The target is a DUF2288 domain-containing protein from Denitrificimonas caeni: MSNEISDLYAQLLGQTARMSWAEIMPIFAKGMVLWVASDQDLVAVAEQIINDDKKTISALMQQKALHNLQDEQALDFQQRDPELWAVVVAPWLIVQERQNTTSH

The starting binder is an antibody Fv: VH: QVQLQESGPGLVKPSETLSLTCAVSGYSISSDYIWGWIRQPPGKGLEWIGSIVLSVLTRYNPSLKSRVTISVDTSKNQFSLKLSSVTAADTAVYYCAGARVRRGSAINWGQGTLVTVSS VL: QSVLTQPPSVSAAPGQKVTISCSGSSSNIRNYSFSWYQQLPGTAPKLLIYDNNKRPSGIPDRFSGSKSGTSATLGITGLQTGDEADYYCGTTDGLITWVFGGGTKLEIK

Backbone model:
């Protein structure tokens, strides 16, 4: 099957959930939030972190597509309360903003 | 080998707060575990109450959310449940539970403690 | 919102085999990792099967699990009177939410 996904990917997909900024803020206050750019696959990034794929993770960090959530982003999220999706990869909460698409 | 033991009063009056503690041994409460509470009314099935991970990230059953607080005490290696404004419908066996984040459906159960809500 | 449906009861004679079904309501079946629990009368639930088909140490191989589509199945062969219990399927749904089936009572004749 050309569309097969790994067992780990499927597990992580099922463990991904929408979270409000109010729910995320206490984890951010402890420095435990990683941000993923909206053009990345949140679940694939989580899988790469679990698998310790240092090459891929280093590339994402150099592209600034993966890093600790910054104070400026946290203020923006607090003000806008955007659609945020998250998955736990201990000790991290990995968070991504989903873009709202207005259809016509 | 994670081990979990519930403690707290077995009798709670209506309108009061049910308060239980789970002592965790064999692992740190700050480890890669999901910690949670599940209850079972007499003769009925299992009902998830809520869970906590990363010491601060909580999720609660929507039917109970307004009345439930789960928290962690890292210094005692314990987590707790508070359920406010109880009624007879809250009479149940209460289980504390834990599962590794990567095996989140593979739950390790405490022995359970019966809490009766009665005047 | 995932819902797990189990038959309320099943029965069989000693020495026979039985299966207990667990049906999820979601159309995206690849997201389910099922577990099974045995609850003997008056005791806490005990993990029998995790990750659909894996047994923890100490669980005999006459207990087996499988997943097909959005459904999970617990198989028990060589039934013993001590197997009379309630059996629950479970999964994690969303971040850290635990979901259980309604339970199946296994009666041994």
């Amino acid at each position: 099957m050309s569309n097969e996904i790994s067992d780990l990917y499927a597990q992580l997909l099922g463990q991904t959930a929408r979270m409000s900024w109010a729910e995320i803020m206490p984890i951010f206050a402890k420095g435990m939030v990683l941000w993923v750019a909206s053009d990345q696959d949140l679940v694939a990034v989580a899988e790469q972190i679990i698998n310790d794929d240092k090459k891929t993770i280093s590339a994402l960090m150099q592209q600034k597509a993966l890093h600790n959530l910054q104070d400026e982003q946290a203020l923006d999220f607090q003000q806008r309360d955007p659609e945020l999706w998250a998955v736990v990869v201990a000790p991290w909460l990995i968070v991504q903003e989903r873009q709202n698409t207005t259809s016509h | 080998q994670v081990q979990l033991q519930e403690s707290g009063p077995g009798l709670v009056k209506p309108s009061e707060t049910l308060s239980l503690t789970c002592a965790v041994s064999g692992y740190s409460i700050s480890s890669d575990y999901i910690w949670g509470w599940i209850r079972q009314p007499p003769g009925k099935g299992l009902e998830w109450i809520g869970s906590i991970v990363l010491s601060v990230l909580t999720r609660y059953n929507p039917s109970l959310k307004s009345r439930v607080t789960i928290s962690v005490d890292t210094s005692k290696n314990q987590f707790s449940l508070k359920l406010s404004s109880v009624t007879a419908a809250d009479t149940a066996v209460y289980y504390c539970a834990g599962a590794r984040v990567r095996r989140g459906s593979a739950i390790n159960w405490g022995q359970g403690t019966l809490v009766t809500v009665s005047s | 919102q995932s819902v797990l449906t189990q038959p309320p009861s099943v029965s069989a004679a000693p020495g026979q085999k039985v299966t207990i079904s667990c049906s999820g309501s979601s159309s995206n079946i690849r997201n389910y990792s099922f577990s099974w629990y045995q609850q003997l009368p008056g005791t806490a639930p005990k993990l029998l099967i995790y990750d659909n088909n894996k047994r923890p140490s100490g669980i005999p191989d006459r207990f087996s699990g499988s997943k097909s589509g959005t459904s999970a199945t617990l198989g028990i062969t060589g039934l013993q009177t001590g197997d009379e219990a309630d059996y629950y399927c479970g999964t994690t749904d969303g971040l850290i939410t635990w979901v259980f089936g309604g339970g199946t009572k296994l009666e041994i004749k």

The site combines a nonpolar patch, including Met19, Ile27, Val88 and Leu93, with a helical stretch around Gly14 and Gln15 that offers hydrogen bonds. Antibody residues are marked VH or VL and numbered sequentially along each chain; unmarked residues belong to the target. All structures and changes in binding described here are computed, and none is measured in the laboratory.

## Trial 1: VH 57 and VL 31

The mutations are VH leucine 57 to isoleucine, in CDR-H2, and VL asparagine 31 to glycine, in CDR-L1. The leucine rests against Met19, Ile27 and Leu93, the asparagine against Leu13.

The pair is favored by the calculation and becomes the running best. Isoleucine keeps the same partners, while glycine only grazes the helix and neighboring VL Arg30 now reaches Leu13. Either a better nonpolar fit or a more pliable loop could be responsible.

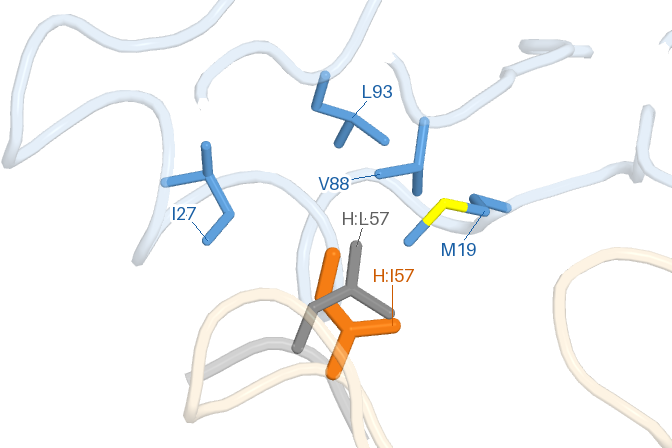
VH leucine 57 (gray) to isoleucine (orange), with target Met19, Ile27, Val88 and Leu93 (blue). Dashes in these pictures mark polar contacts in a single prediction; only those that persist from model to model count as bonds in the text.

## Trial 2: VH 59 and VL 95

VH arginine 59, salt-bridged to Glu23, changes to threonine. In CDR-L3, VL leucine 95, which contacts Ala17, Met19 and Val88, changes to isoleucine.

The predicted loss is large, and the running best stands. No reliable pose emerges. Threonine cannot supply the positive charge, and isoleucine branches closer to the backbone than leucine; either difference might matter.

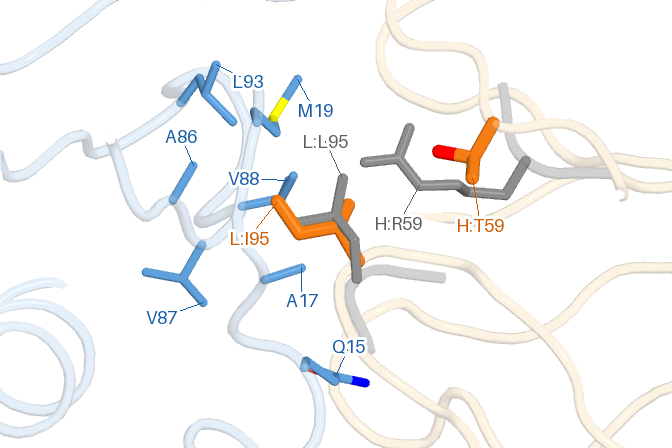
VL leucine 95 to isoleucine and VH arginine 59 to threonine, with target residues including Ala17, Met19 and Val88.

## Trial 3: VH 57 and VL 30

This trial takes VH isoleucine 57 to valine and VL arginine 30 to glutamine. The isoleucine spans Met19, Ile27 and Leu93; the arginine touches Leu13 and hydrogen-bonds to the Thr16 backbone.

The variant is computed to be unfavorable and is dropped. Valine reaches only Ile27, and glutamine merely brushes Ile5. Both replacements seem too short to maintain the earlier contacts.

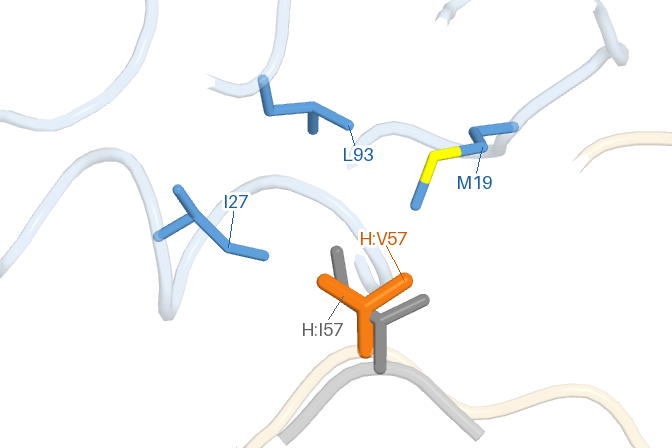
VH isoleucine 57 to valine, with target Met19, Ile27 and Leu93.

## Trial 4: VH 54 and VL 95

VH leucine 54, lying on Ile27, Val88, Ala90 and Pro91 from CDR-H2, changes to valine. VL leucine 95, against Ala17, Met19 and Val88, changes to phenylalanine.

The combination is predicted to be severely damaging and is discarded. Its placement on the target is uncertain. Plausibly valine underfills one space, or the aromatic ring crowds the other.

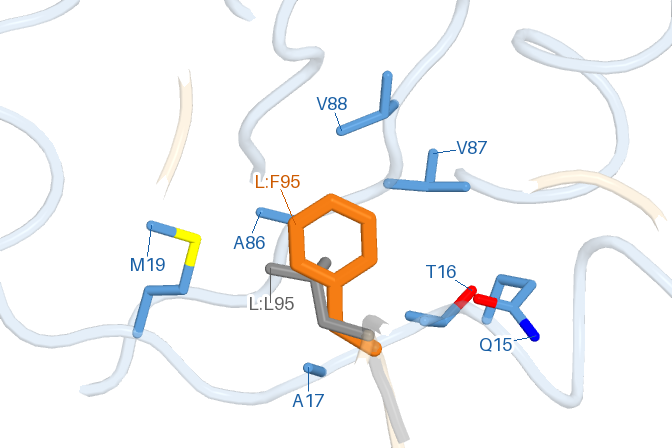
VL leucine 95 to phenylalanine, with target residues including Ala17, Met19 and Val88.

## Trial 5: VL 30 and VL 92

The mutations are VL arginine 30 to glycine and VL threonine 92 to arginine. The former residue engages Leu13 and the Thr16 backbone; the latter, in CDR-L3, sits against Gln15.

The pair is strongly disfavored by the calculation and is not kept. Without a dependable pose, a lost hydrogen bond and excess bulk beside Gln15 remain conjectures.

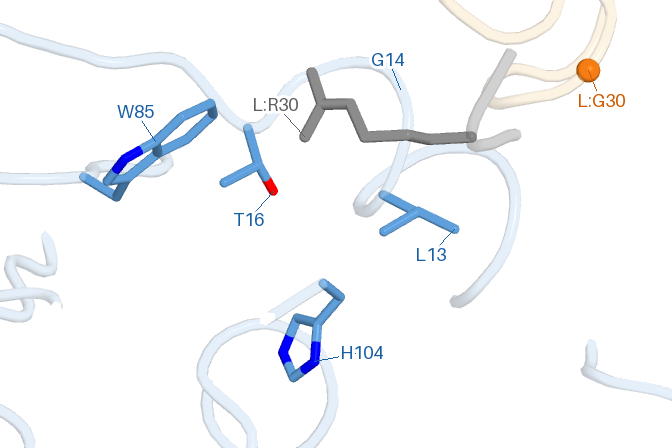
VL arginine 30 to glycine, overlaid on the earlier pose, with target residues including Leu13, Gly14 and Thr16.

## Trial 6: VH 54 and VL 92

VH leucine 54 to valine is now paired with VL threonine 92 to serine. The leucine covers Ile27, Val88, Ala90 and Pro91, and the threonine meets Gln15.

A large predicted loss leaves the running best unchanged. The valine has no stable contact, and serine only skims Gly14. VH Val56 takes up Val88 and Pro91 while VH Ile57 leaves Leu93, suggesting that CDR-H2 slips across the patch.

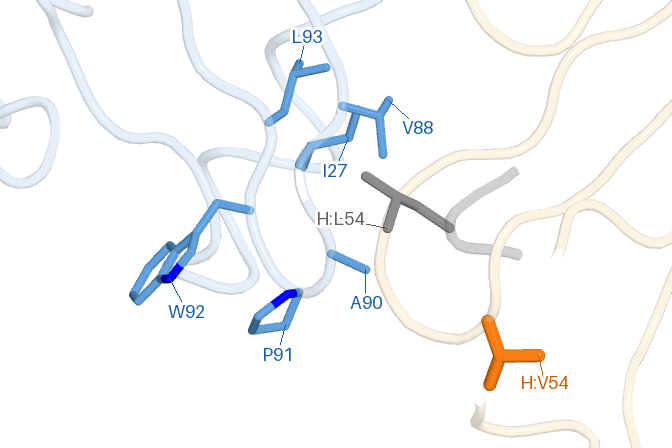
VH leucine 54 to valine, with target residues including Ile27, Val88, Ala90 and Pro91.

## Trial 7: VL 32 and VL 92

VL tyrosine 32, which has no persistent target contact, changes to leucine. VL threonine 92, against Gln15, changes to valine.

The pair is predicted to be advantageous, and both mutations are carried forward. Leucine likewise finds no steady partner, and valine, shaped much like threonine, still meets Gln15. A few contacts elsewhere disappear, so the contacts do not explain the gain.

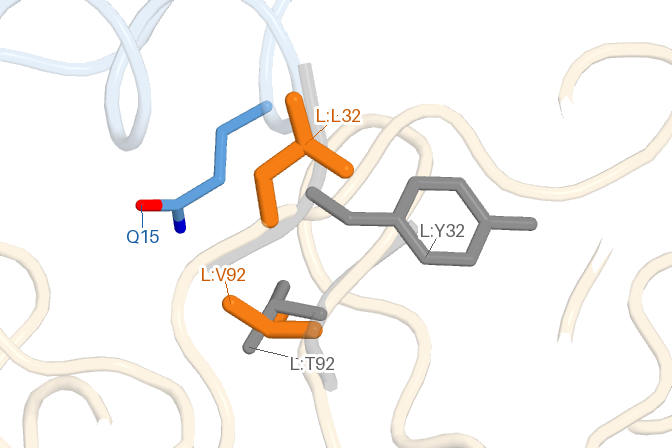
VL threonine 92 to valine and VL tyrosine 32 to leucine, with target Gln15.

## Trial 8: VL 92 and VL 95

The mutations are VL valine 92 to alanine and VL leucine 95 to asparagine. The valine touches Gln15; the leucine bonds to Gln15 through its backbone and lies against Ala17, Met19 and Val88.

The variant is computed to be highly unfavorable and is set aside. It has no convincing pose. A polar amide probably suits the leucine's nonpolar surroundings poorly, though the smaller alanine may contribute.

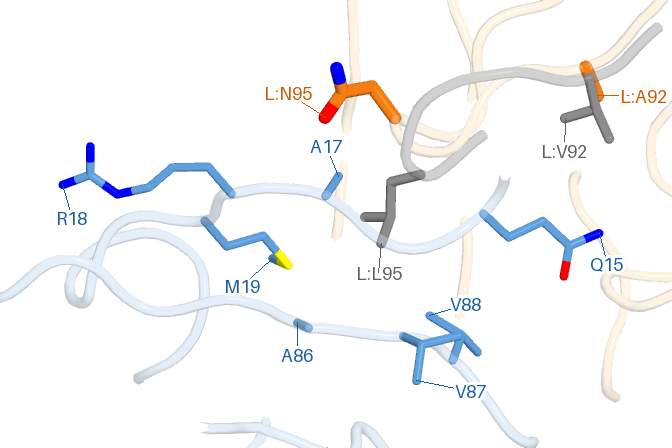
VL leucine 95 to asparagine and VL valine 92 to alanine, with target residues including Gln15, Met19 and Val88.

## Trial 9: VH 101 and VL 93

In CDR-H3, VH valine 101, which touches Val88 and makes a backbone hydrogen bond to Gln15, changes to serine. VL aspartate 93, in glancing contact with Gly14, changes to tyrosine.

The result is a predicted loss, and neither is retained. Serine preserves the hydrogen bond but gives up Val88, while tyrosine remains peripheral. Losing the branched side chain may account for the cost, although tyrosine cannot be excluded.

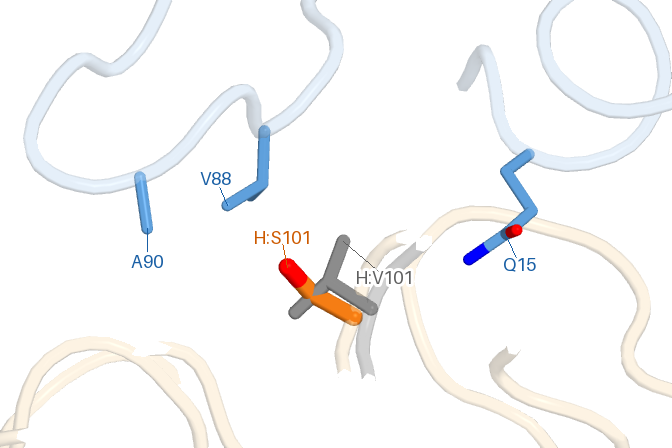
VH valine 101 to serine, with target Gln15, Val88 and Ala90.

## Trial 10: VH 54 and VL 94

This trial takes VH leucine 54 to isoleucine and VL glycine 94 to asparagine. The leucine contacts Ile27, Val88, Ala90 and Pro91; the glycine hydrogen-bonds to Gly14, backbone to backbone.

The pair is heavily disfavored by the calculation and is dropped. The Gly14 bond survives, but isoleucine loses steady contact and VH Val56 shifts from Ile27 to Val88 and Pro91. Since isoleucine and leucine are isomers, shape appears to matter here beyond size.

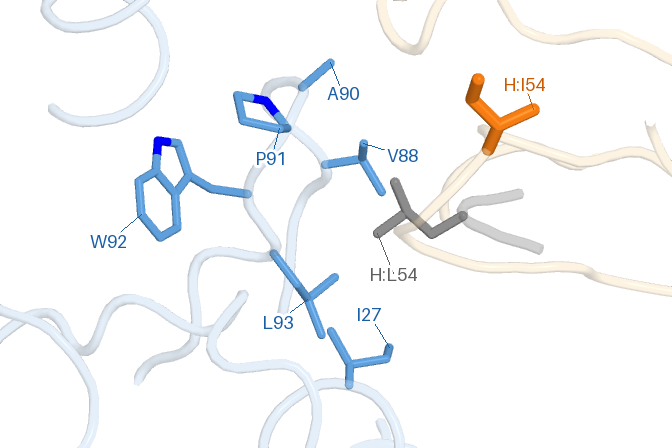
VH leucine 54 to isoleucine, with target residues including Ile27, Val88, Ala90 and Pro91.

## Trial 11: VL 92 and VL 94

VL valine 92, beside Gln15, changes to proline, and VL glycine 94, bonded to the Gly14 backbone, changes to alanine.

The predicted loss is large, so the running best remains. Both local contacts persist, yet VH Leu54 leaves Ile27 and VH Val101 loses its bond to Gln15. Both substitutions restrict the backbone, and a reshaped CDR-L3 may unsettle the neighboring loops.

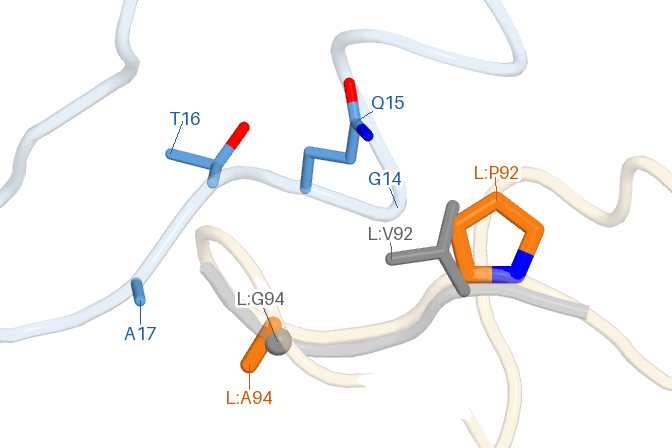
VL glycine 94 to alanine and VL valine 92 to proline, with target Gly14, Gln15, Thr16 and Ala17.

## Trial 12: VH 54 and VL 54

VH leucine 54 to valine accompanies VL lysine 54 to aspartate, in CDR-L2. The leucine sits on Ile27, Val88, Ala90 and Pro91, while the lysine just reaches Asp7.

The variant is predicted to be very damaging and is discarded. Valine again disengages, with VH Val56 moving onto Val88 and Pro91. The new aspartate lies near Asp7, so repulsion may compound the disturbed packing.

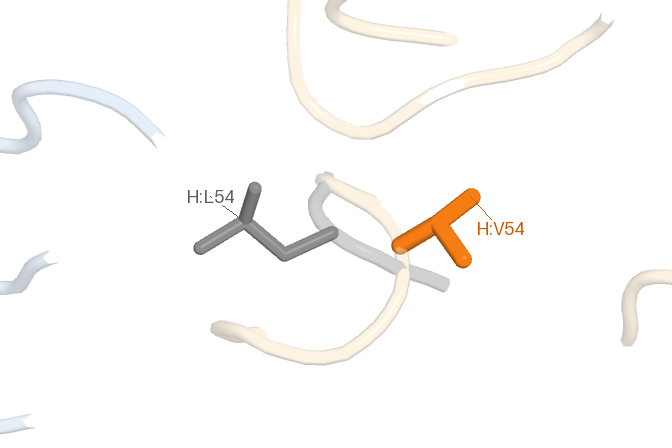
VH leucine 54 to valine, with the earlier binder overlaid on the new pose and no target residue near enough to draw.

## Trial 13: VH 59 and VL 94

The mutations are VH arginine 59 to isoleucine and VL glycine 94 to histidine. The arginine pairs with Glu23 and bonds to the Arg18 backbone; the glycine bonds to Gly14.

The pair is computed to be strongly unfavorable and is not adopted. No trustworthy pose results. The missing charge, or a ring forced against the helix, could explain it.

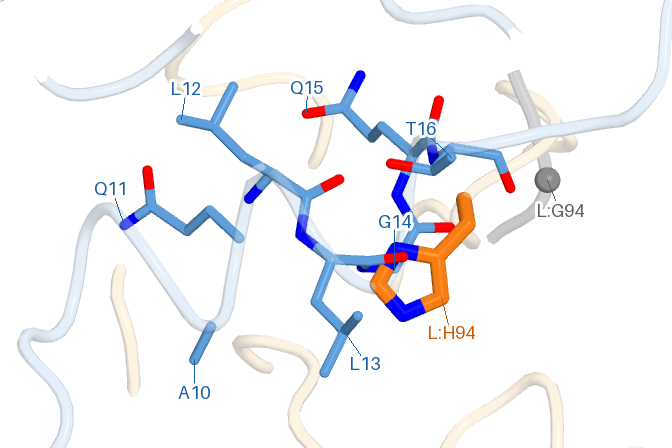
VL glycine 94 to histidine, overlaid on the earlier pose, with target Ala10 through Thr16.

## Trial 14: VH 102 and VH 106

Within CDR-H3, VH arginine 102 changes to glutamine and VH alanine 106 to glycine. The arginine leans on Ile50, and the alanine has no lasting contact.

A predicted gain makes this the running best. Glutamine nestles among Leu8, Gln11, Leu12 and Ile50, hydrogen-bonding to Gln15 and the Val88 backbone. Elsewhere, VH Arg103 bonds to Asn51, VH Ser105 bonds to Gln11, and VL Lys67 pairs with Asp7. A compact neutral amide, able to both donate and accept hydrogen bonds, probably suits this partly nonpolar niche better than a long cation. The glycine has no steady contact but may help the loop settle.

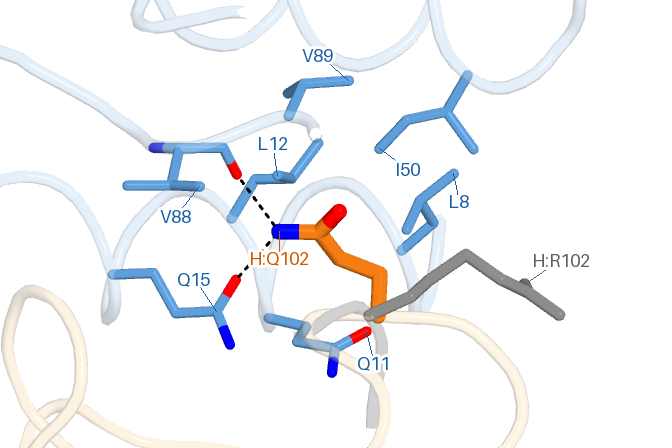
VH arginine 102 to glutamine, with target residues including Leu8, Gln11, Leu12, Gln15, Ile50 and Val88.

## Trial 15: VH 101 and VL 94

VH valine 101, which meets Val88 and bonds to Gln15, changes to glutamine. VL glycine 94, the backbone partner of Gly14, changes to aspartate.

The variant is sharply disfavored by the calculation and is dropped. Both positions keep their contacts and glutamine adds a backbone bond to Gln11, but VH Ser105 loses Gln11 and VL Lys67 loses Asp7. Accommodating the larger side chains may strain the wider interface.

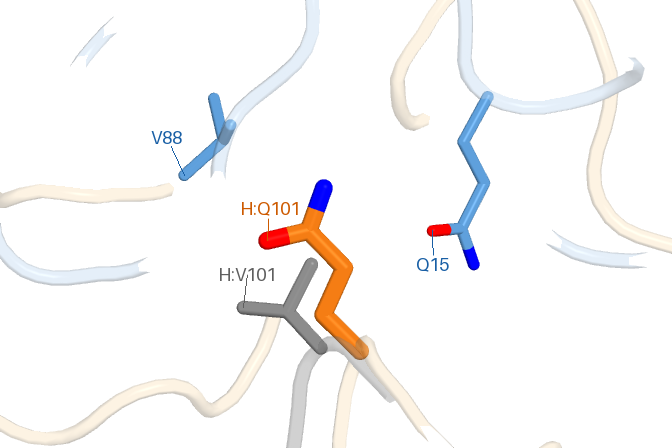
VH valine 101 to glutamine, with target Gln15 and Val88.

## Trial 16: VH 101 and VL 92

VH valine 101 and VL valine 92 both change to threonine. The first touches Val88 and bonds to Gln15; the second rests on Gln15.

The pair is predicted to be tolerated, with essentially no change, and the running best is retained. The Gln15 contacts remain while that with Val88 lapses, suggesting that a small branched shape matters more than this particular contact.

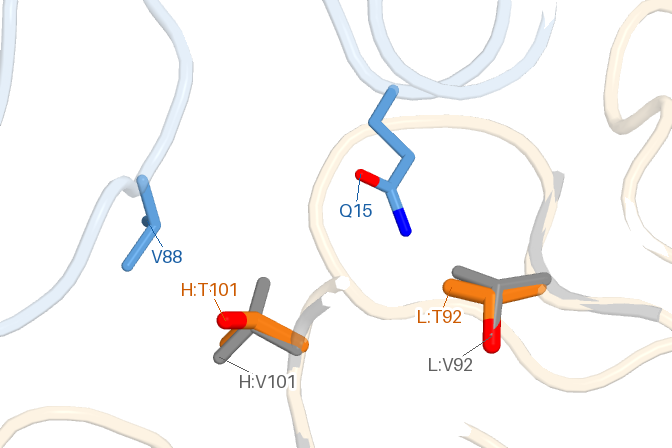
VH valine 101 to threonine and VL valine 92 to threonine, with target Gln15 and Val88.

## What the target asks of a binder

The overall best is the design from trial 14: VH: QVQLQESGPGLVKPSETLSLTCAVSGYSISSDYIWGWIRQPPGKGLEWIGSIVLSVITRYNPSLKSRVTISVDTSKNQFSLKLSSVTAADTAVYYCAGARVQRGSGINWGQGTLVTVSS VL: QSVLTQPPSVSAAPGQKVTISCSGSSSNIRGLSFSWYQQLPGTAPKLLIYDNNKRPSGIPDRFSGSKSGTSATLGITGLQTGDEADYYCGTVDGLITWVFGGGTKLEIK

It carries VH Ile57, VH Gln102, VH Gly106, VL Gly31, VL Leu32 and VL Val92. Its interface is modelled with confidence, and its predicted gain over the start is large.

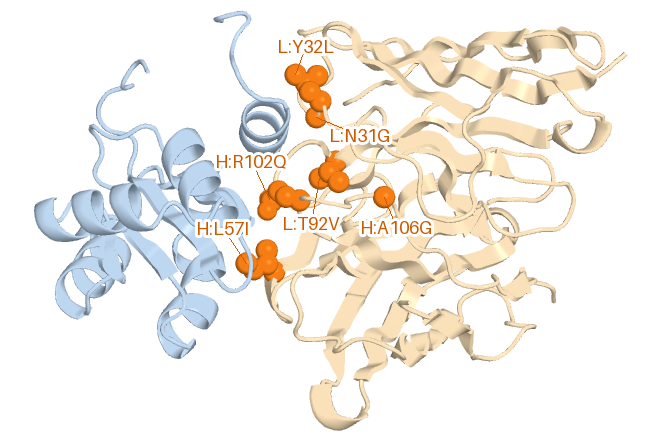
The final complex, with the target pale blue, the binder pale orange and side chains that differ from the start as orange spheres.

Because every trial pairs mutations, preferences at single positions are inferences. On the nonpolar patch, the predictions favor aliphatic side chains of particular shape: leucine at VH 54, leucine at VL 95, and isoleucine over the shorter valine at VH 57. Along the helix, they favor glycine at VL 94 against Gly14, valine or threonine at VL 92 and VH 101 beside Gln15, and glutamine at VH 102 linking Gln15 to the Val88 backbone. Arginine is preferred at VH 59, opposite Glu23, and at VL 30, by the Thr16 backbone.

The predictions argue against valine or isoleucine at VH 54, adding a side chain at VL 94, reshaping VL 95 or making it polar, removing the charge at VH 59, and placing an acid near Asp7. On this surface, even an exchange of one aliphatic residue for another can accompany a large predicted loss.